How does an antibody grip a surface that is both greasy and positively charged? On this mostly helical site of the Mycoplasma 30S ribosomal protein S15, two neighbouring tyrosines, a leucine and alanines lie among lysines and an arginine. A binder has to cover the nonpolar parts while leaving the charges either water or a partner.

The target sequence: MSTQSSVNCGDYVFQLQSVWKQIKKLQVHLKQNKKDYYGKLALAKLLSKRRKFLNYLKSKSFDDYQKVIREQSSKSKVVSS

The starting antibody Fv, heavy and light variable domains: VH: QVQLVQSGAEVKKPGASVKVSCKASGYTFTDSVMHWVRQAPGQGLEWMGYILAASGETKYHQNFKDRVTMTRDTSISTAYMELSRLRSDDTAVYYCARQDLDSDDFEGMTYWGQGTTVTVSS VL: DIVMSQSPSSLSASVGDRVTITCKSSQSLYYSPYKKNALAWYQQKPGKSPKLLIYWASTRASGVPDRFSGSGSGTDFTLTISSLQPEDFATYYCQQYLQDPTFGQGTKLEIK

None of these antibodies has been made or assayed, so every structure and outcome is computed. Numbering runs sequentially along each chain, without an antibody numbering scheme. Each trial makes one swap in the best design so far and is judged against it.

Heavy A54, in CDR-H2, has no steady contact with the target. What does heavy A54D do to target engagement?

Prediction: Probably stronger engagement, and the swap is carried forward. The aspartate rests against target R51 and forms a salt bridge with it, which plausibly explains the gain. Among other shifts, heavy H35 and heavy Q99 gain hydrogen bonds to target Y37.

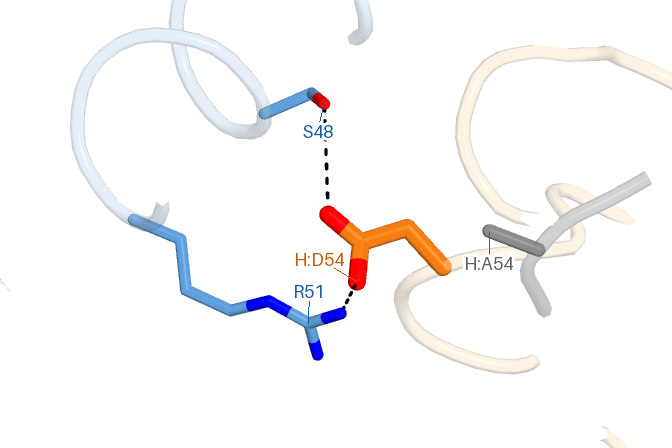
Heavy A54D, with the old side chain in gray, the new one in orange, and target S48 and R51 in blue. The close-ups each come from a single predicted structure, whose polar contacts are dashed; the text goes by what most predictions agree on, which may be fewer bonds.

Light Y34, in CDR-L1, lies against target Y38 and hydrogen-bonds to it. What is your call on light Y34W: keep, cut, or indifferent?

Prediction: Cut; modelled binding worsens. Tryptophan still touches target Y38, but the hydrogen bond is gone. A larger ring apparently does not make up for the missing hydroxyl.

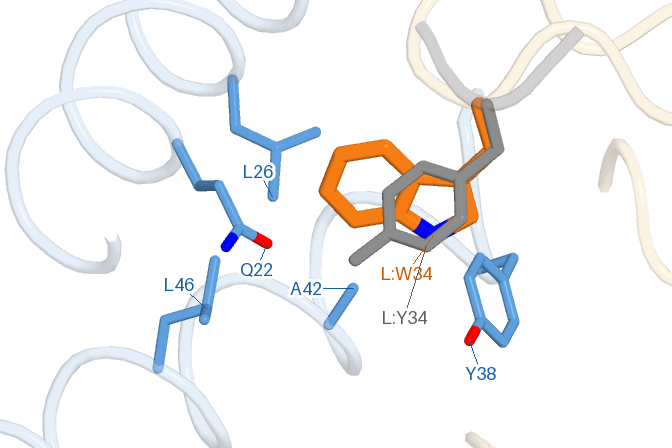
Light Y34W, with the old binder laid onto the new pose, near target Q22, L26, Y38, A42 and L46.

Heavy D54 now pairs with target R51. True or false: heavy D54S would cost the antibody some binding?

Prediction: True, some binding is expected to be lost. Serine only grazes target R51, and heavy F106 loses contact with target A42 and K45. Polarity without charge seems a poor substitute for a salt bridge.

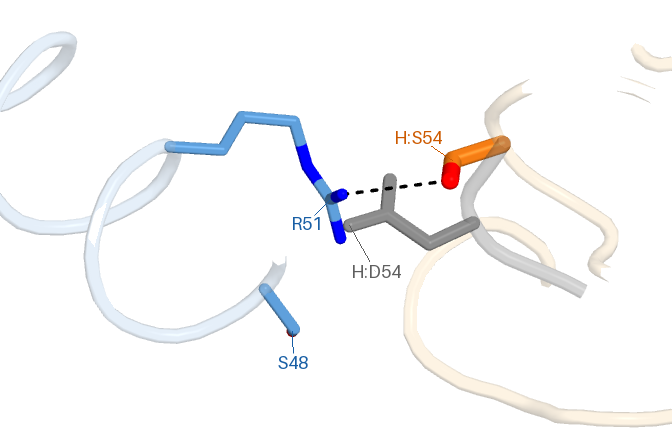
Heavy D54S beside target S48 and R51.

Take the same aspartate, with its bridge to target R51, and remove the side chain altogether. Is heavy D54G a gain-of-affinity swap?

Prediction: No, computed affinity falls. Glycine hardly reaches target R51, and the hydrogen bonds from heavy H35 and Q99 to target Y37 disappear. Alanine, serine and glycine all trail aspartate, which points to the carboxylate as the useful feature.

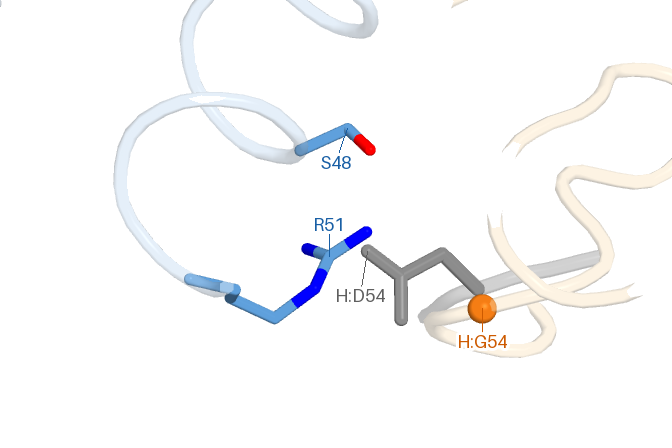
Heavy D54G beside target S48 and R51.

Nearby in CDR-H2, heavy L52 sits against target A44. What consequence do you predict for heavy L52W?

Prediction: Probably weaker engagement. The variant has no reliable pose, so there are no new contacts to read. One possibility is that an indole is too large for the space against the target helix.

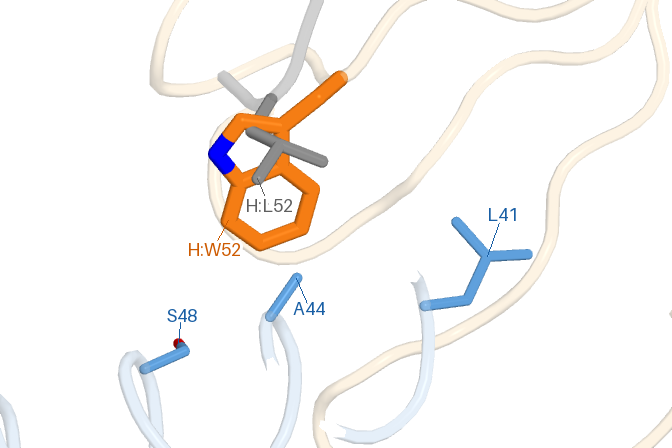
Heavy L52W with target L41, A44 and S48.

Light D100, in CDR-L3, only brushes target Y37. Would you keep light D100N, cut it, or be indifferent?

Prediction: Cut; binding is predicted to worsen. The asparagine cannot be placed with confidence, and the faint original contact does not explain the loss. Since the two side chains are similar in shape, the negative charge may matter near this basic surface.

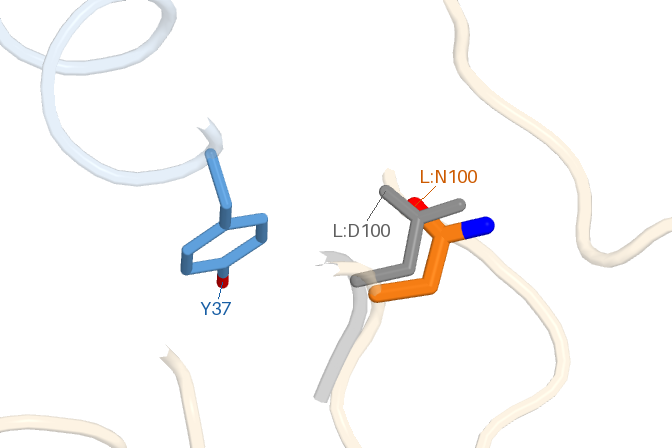
Light D100N next to target Y37.

Light Y31, in CDR-L1, hydrogen-bonds to target D36 and lies against both D36 and Y38 of the target. Is it true that light Y31E would give up binding?

Prediction: True, and the computed loss is large. No trustworthy pose emerges. The swap removes an aromatic ring and would put a negative charge near target D36, so lost packing and repulsion may both contribute.

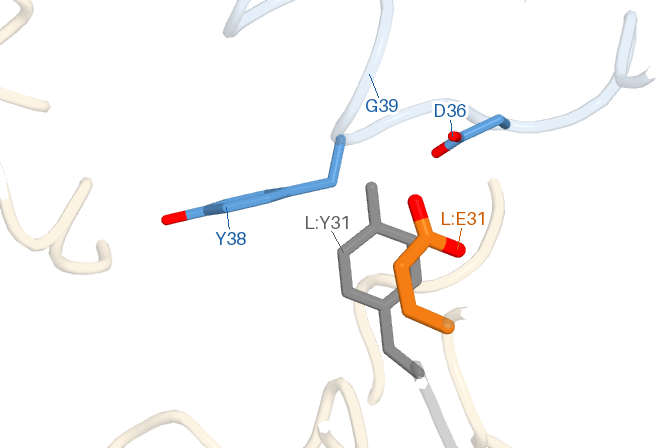
Light Y31E with target D36, Y38 and G39.

Return to heavy L52 and its contact with target A44. Does heavy L52Y raise affinity?

Prediction: No, it lowers the predicted affinity. Where the tyrosine would sit remains uncertain. With two aromatic replacements faring worse than leucine, crowding is a reasonable suspicion.

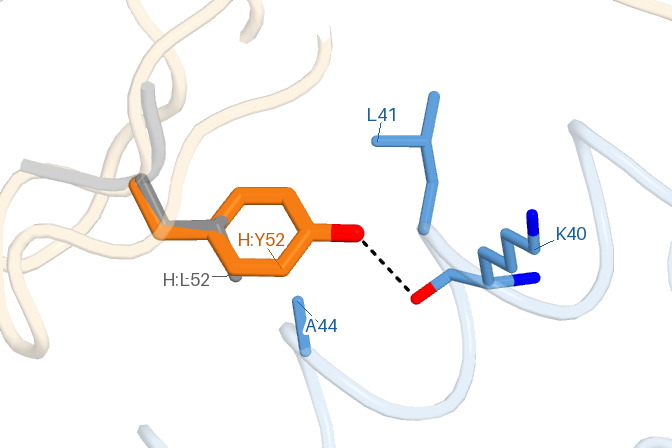
Heavy L52Y with target K40, L41 and A44.

Heavy D104, in CDR-H3, forms a salt bridge with target K45. How does engagement respond to heavy D104E, which adds one methylene?

Prediction: It probably weakens. A backbone hydrogen bond with target K45 replaces the salt bridge, and although heavy L101 gains contact with that lysine, heavy Q99 loses its hydrogen bond to target Y37. The charge is unchanged, so its placement is the likely issue.

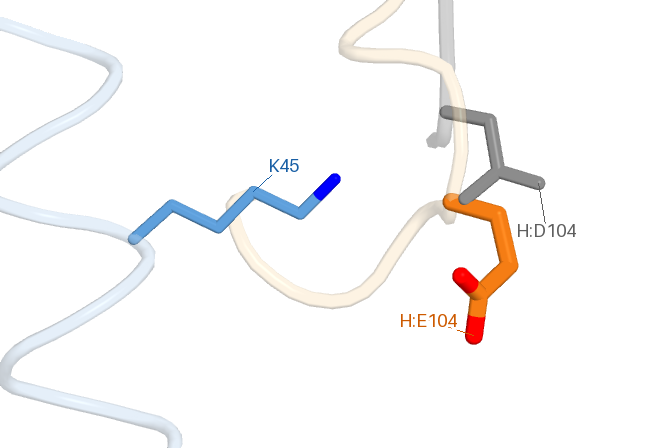
Heavy D104E beside target K45.

Light L98, in CDR-L3, shares a backbone-to-backbone hydrogen bond with target Y37. Give me a call on light L98F: keep, cut, or indifferent?

Prediction: Cut; expected binding declines. Phenylalanine makes only glancing contact with target K35 and Y37, and the hydrogen bond is lost. A side chain can influence where its backbone lies, and the ring may nudge this loop out of position.

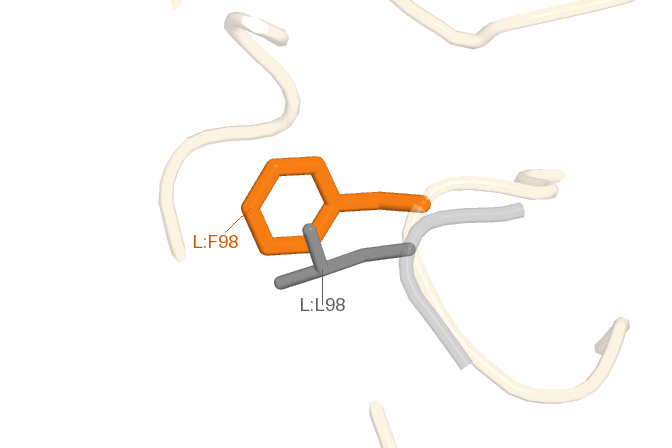
Light L98F, with no target residue close enough to be drawn.

Heavy Q99, in CDR-H3, hydrogen-bonds to target Y37. True or false: heavy Q99E costs binding?

Prediction: False; modelled binding is about the same, and glutamine stays. Glutamate just skims target Y37, L41 and K45. Heavy H35 also lets go of target Y37, while heavy W47 gains contact with it and heavy K59 nears the like charge of target K40. These shifts may roughly cancel.

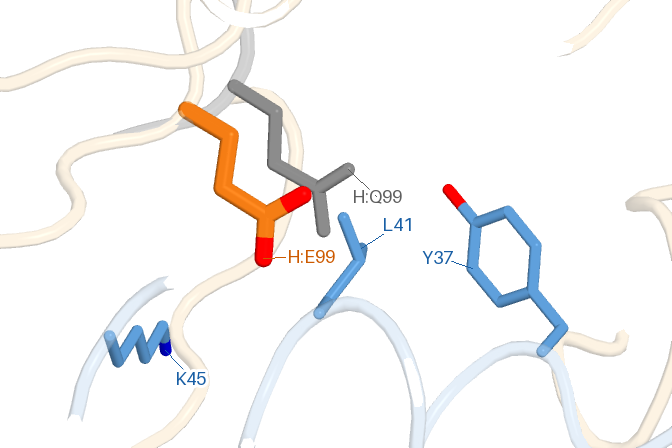
Heavy Q99E among target Y37, L41 and K45.

Light Y97, in CDR-L3, rests against target Y37. Is light Y97Q a gain-of-affinity swap?

Prediction: Yes, predicted affinity improves greatly, and the swap joins heavy A54D in the best design so far. Glutamine contacts both Y37 and Y38 of the target. Heavy Q99 settles against target Y37, heavy L101 shifts from target A44 to L41, and heavy D102 loses its salt bridge with target K52. A slimmer, flexible side chain may let the two target tyrosines seat more closely between the chains.

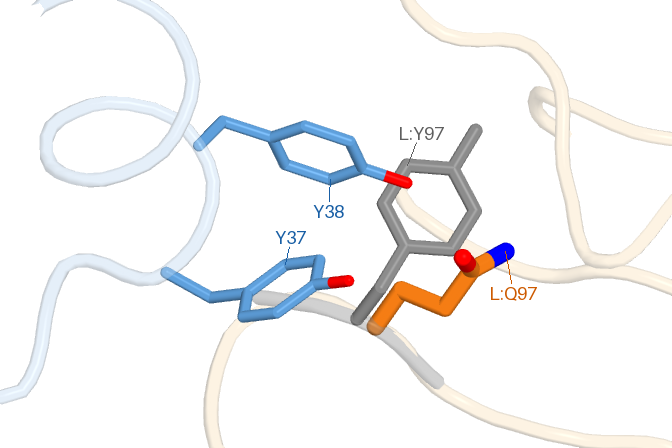
Light Y97Q with target Y37 and Y38.

Heavy D31, in CDR-H1, makes a salt bridge with target K52. What do you expect from reversing its charge with heavy D31R?

Prediction: Probably no real change in engagement, so aspartate stays. The arginine puts a positive charge close to target K52, and the contacts do not explain why this is tolerated. Perhaps water screens the pair, making attraction and repulsion both modest.

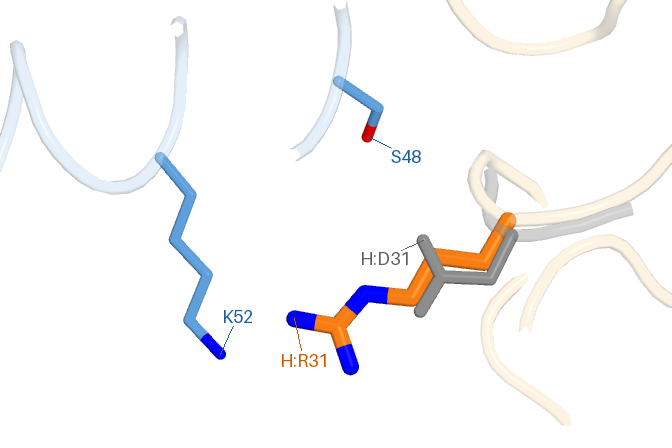
Heavy D31R near target S48 and K52.

Heavy E107, in CDR-H3, has only marginal contact with target Y38. Keep, cut, or indifferent on heavy E107D?

Prediction: Indifferent; computed binding is flat, and the swap is not carried forward. The shorter acid has no steady target contact, and heavy D102 loses a backbone hydrogen bond with target K45. Neither interaction appears to contribute much.

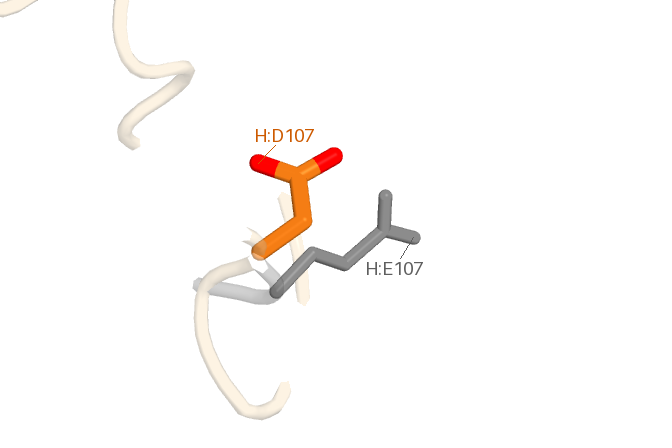
Heavy E107D, with no target residue near enough to show.

Heavy Q99 now lies against target Y37 as well as hydrogen-bonding to it. True or false: heavy Q99Y would sacrifice binding?

Prediction: True, with a large predicted loss. Tyrosine touches target Y37 and L41 but lacks the hydrogen bond, and heavy F106 loses contact with target K45. Glutamate drops the same bond at little cost, albeit in an earlier design, so bulk is the likelier problem.

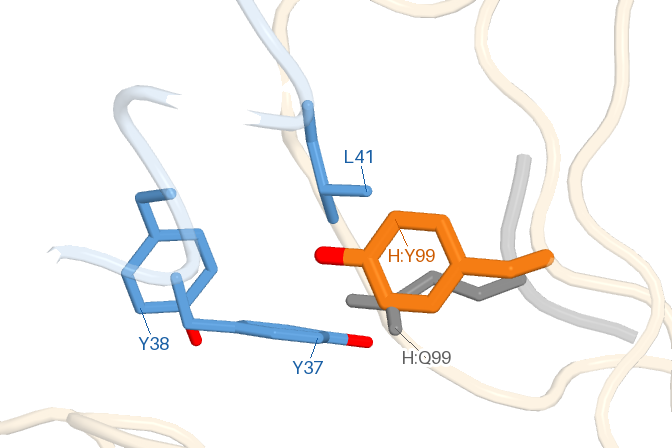
Heavy Q99Y among target Y37, Y38 and L41.

In the best design so far, heavy L52 only grazes target L41 and A44. Does heavy L52V gain affinity?

Prediction: Yes, modelled affinity improves, and valine is carried forward. It fits against target A44, while heavy D54 gains contact with target S48 and light D100 forms a salt bridge with target K40. Heavy D102 loses its backbone hydrogen bond with target K45. Taken with the tryptophan and tyrosine results, this suggests that a compact residue lets the surrounding loops approach the helix.

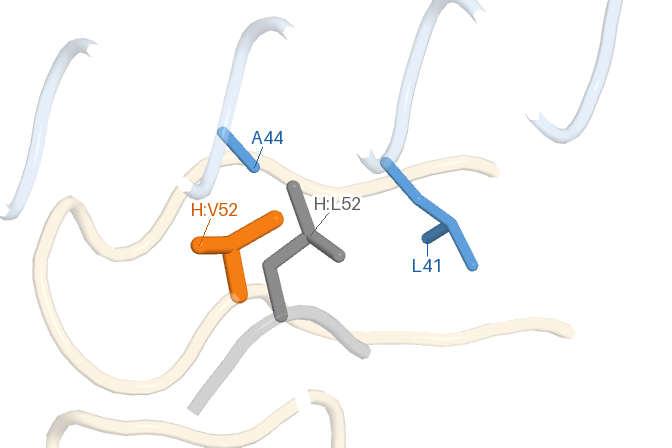
Heavy L52V with target L41 and A44.

Heavy L101, in CDR-H3, nestles against target L41 and A44. What follows for engagement from heavy L101M?

Prediction: Probably weaker engagement. Methionine touches target A44 and K45, and heavy V33 picks up target L41. Heavy Q99 loses its packing against target Y37, and light D100 its bridge to target K40. Branched leucine may fill this spot better than a long, flexible chain.

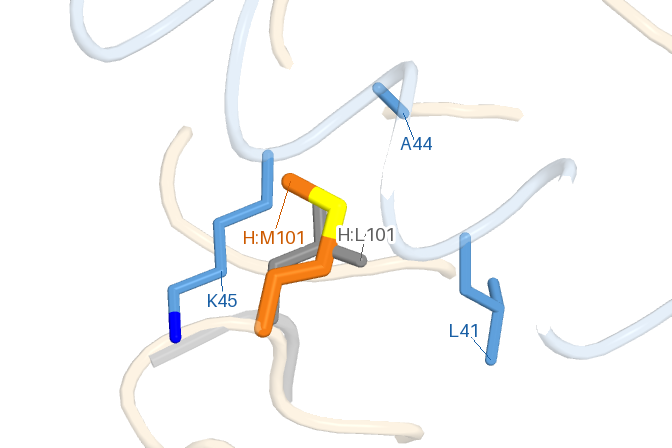
Heavy L101M with target L41, A44 and K45.

Heavy V33, in CDR-H1, scarcely reaches target L41. True or false: heavy V33L would cost some binding?

Prediction: False; predicted binding is retained but not improved, so valine stays. Leucine does make fuller contact with target L41. The contact may be worth little, or be offset by the cost of fitting a larger side chain.

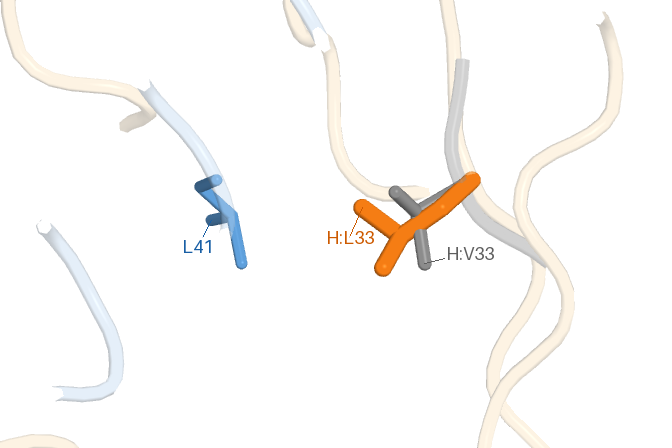
Heavy V33L beside target L41.

The best design overall carries heavy A54D, light Y97Q and heavy L52V. It is predicted to bind far better than the start, and its interface is modelled with confidence.

Its sequence: VH: QVQLVQSGAEVKKPGASVKVSCKASGYTFTDSVMHWVRQAPGQGLEWMGYIVADSGETKYHQNFKDRVTMTRDTSISTAYMELSRLRSDDTAVYYCARQDLDSDDFEGMTYWGQGTTVTVSS VL: DIVMSQSPSSLSASVGDRVTITCKSSQSLYYSPYKKNALAWYQQKPGKSPKLLIYWASTRASGVPDRFSGSGSGTDFTLTISSLQPEDFATYYCQQQLQDPTFGQGTKLEIK

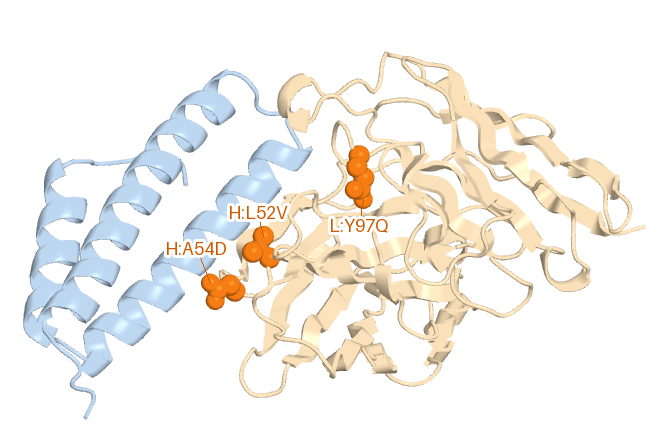
The whole final complex, with the target in pale blue, the binder in pale orange, and the side chains changed by heavy L52V, heavy A54D and light Y97Q as orange spheres.

So what does this target want from a binder? The predictions favor a close, partly polar fit around its two tyrosines. Target Y37 hydrogen-bonds with heavy H35, heavy Q99 and the backbone of light L98, with heavy Y50 and light P101 alongside. Target Y38 meets heavy F106, light Y31 and light W56. Glutamine at light 97 touches both tyrosines and, in the final model, hydrogen-bonds to target Y38. Tyrosine is preferred over the replacements tried at light 31, where it also bonds to target D36, and at light 34.

Along the helix, the predictions favor modest, branched side chains: valine at heavy 52 against target A44, and leucine at heavy 101 against target L41 and A44. They also favor well-placed aspartates, at heavy 54 for target R51, at light 100 for target K40, and at heavy 104, which pairs with target K45 in an earlier model. Pairing with target K52 appears to matter less.

What they disfavor is added aromatic bulk at heavy 52, heavy 99 or light 98, tyrosine at light 97, glutamate at light 31, and loss of the negative charge at heavy 54 or light 100.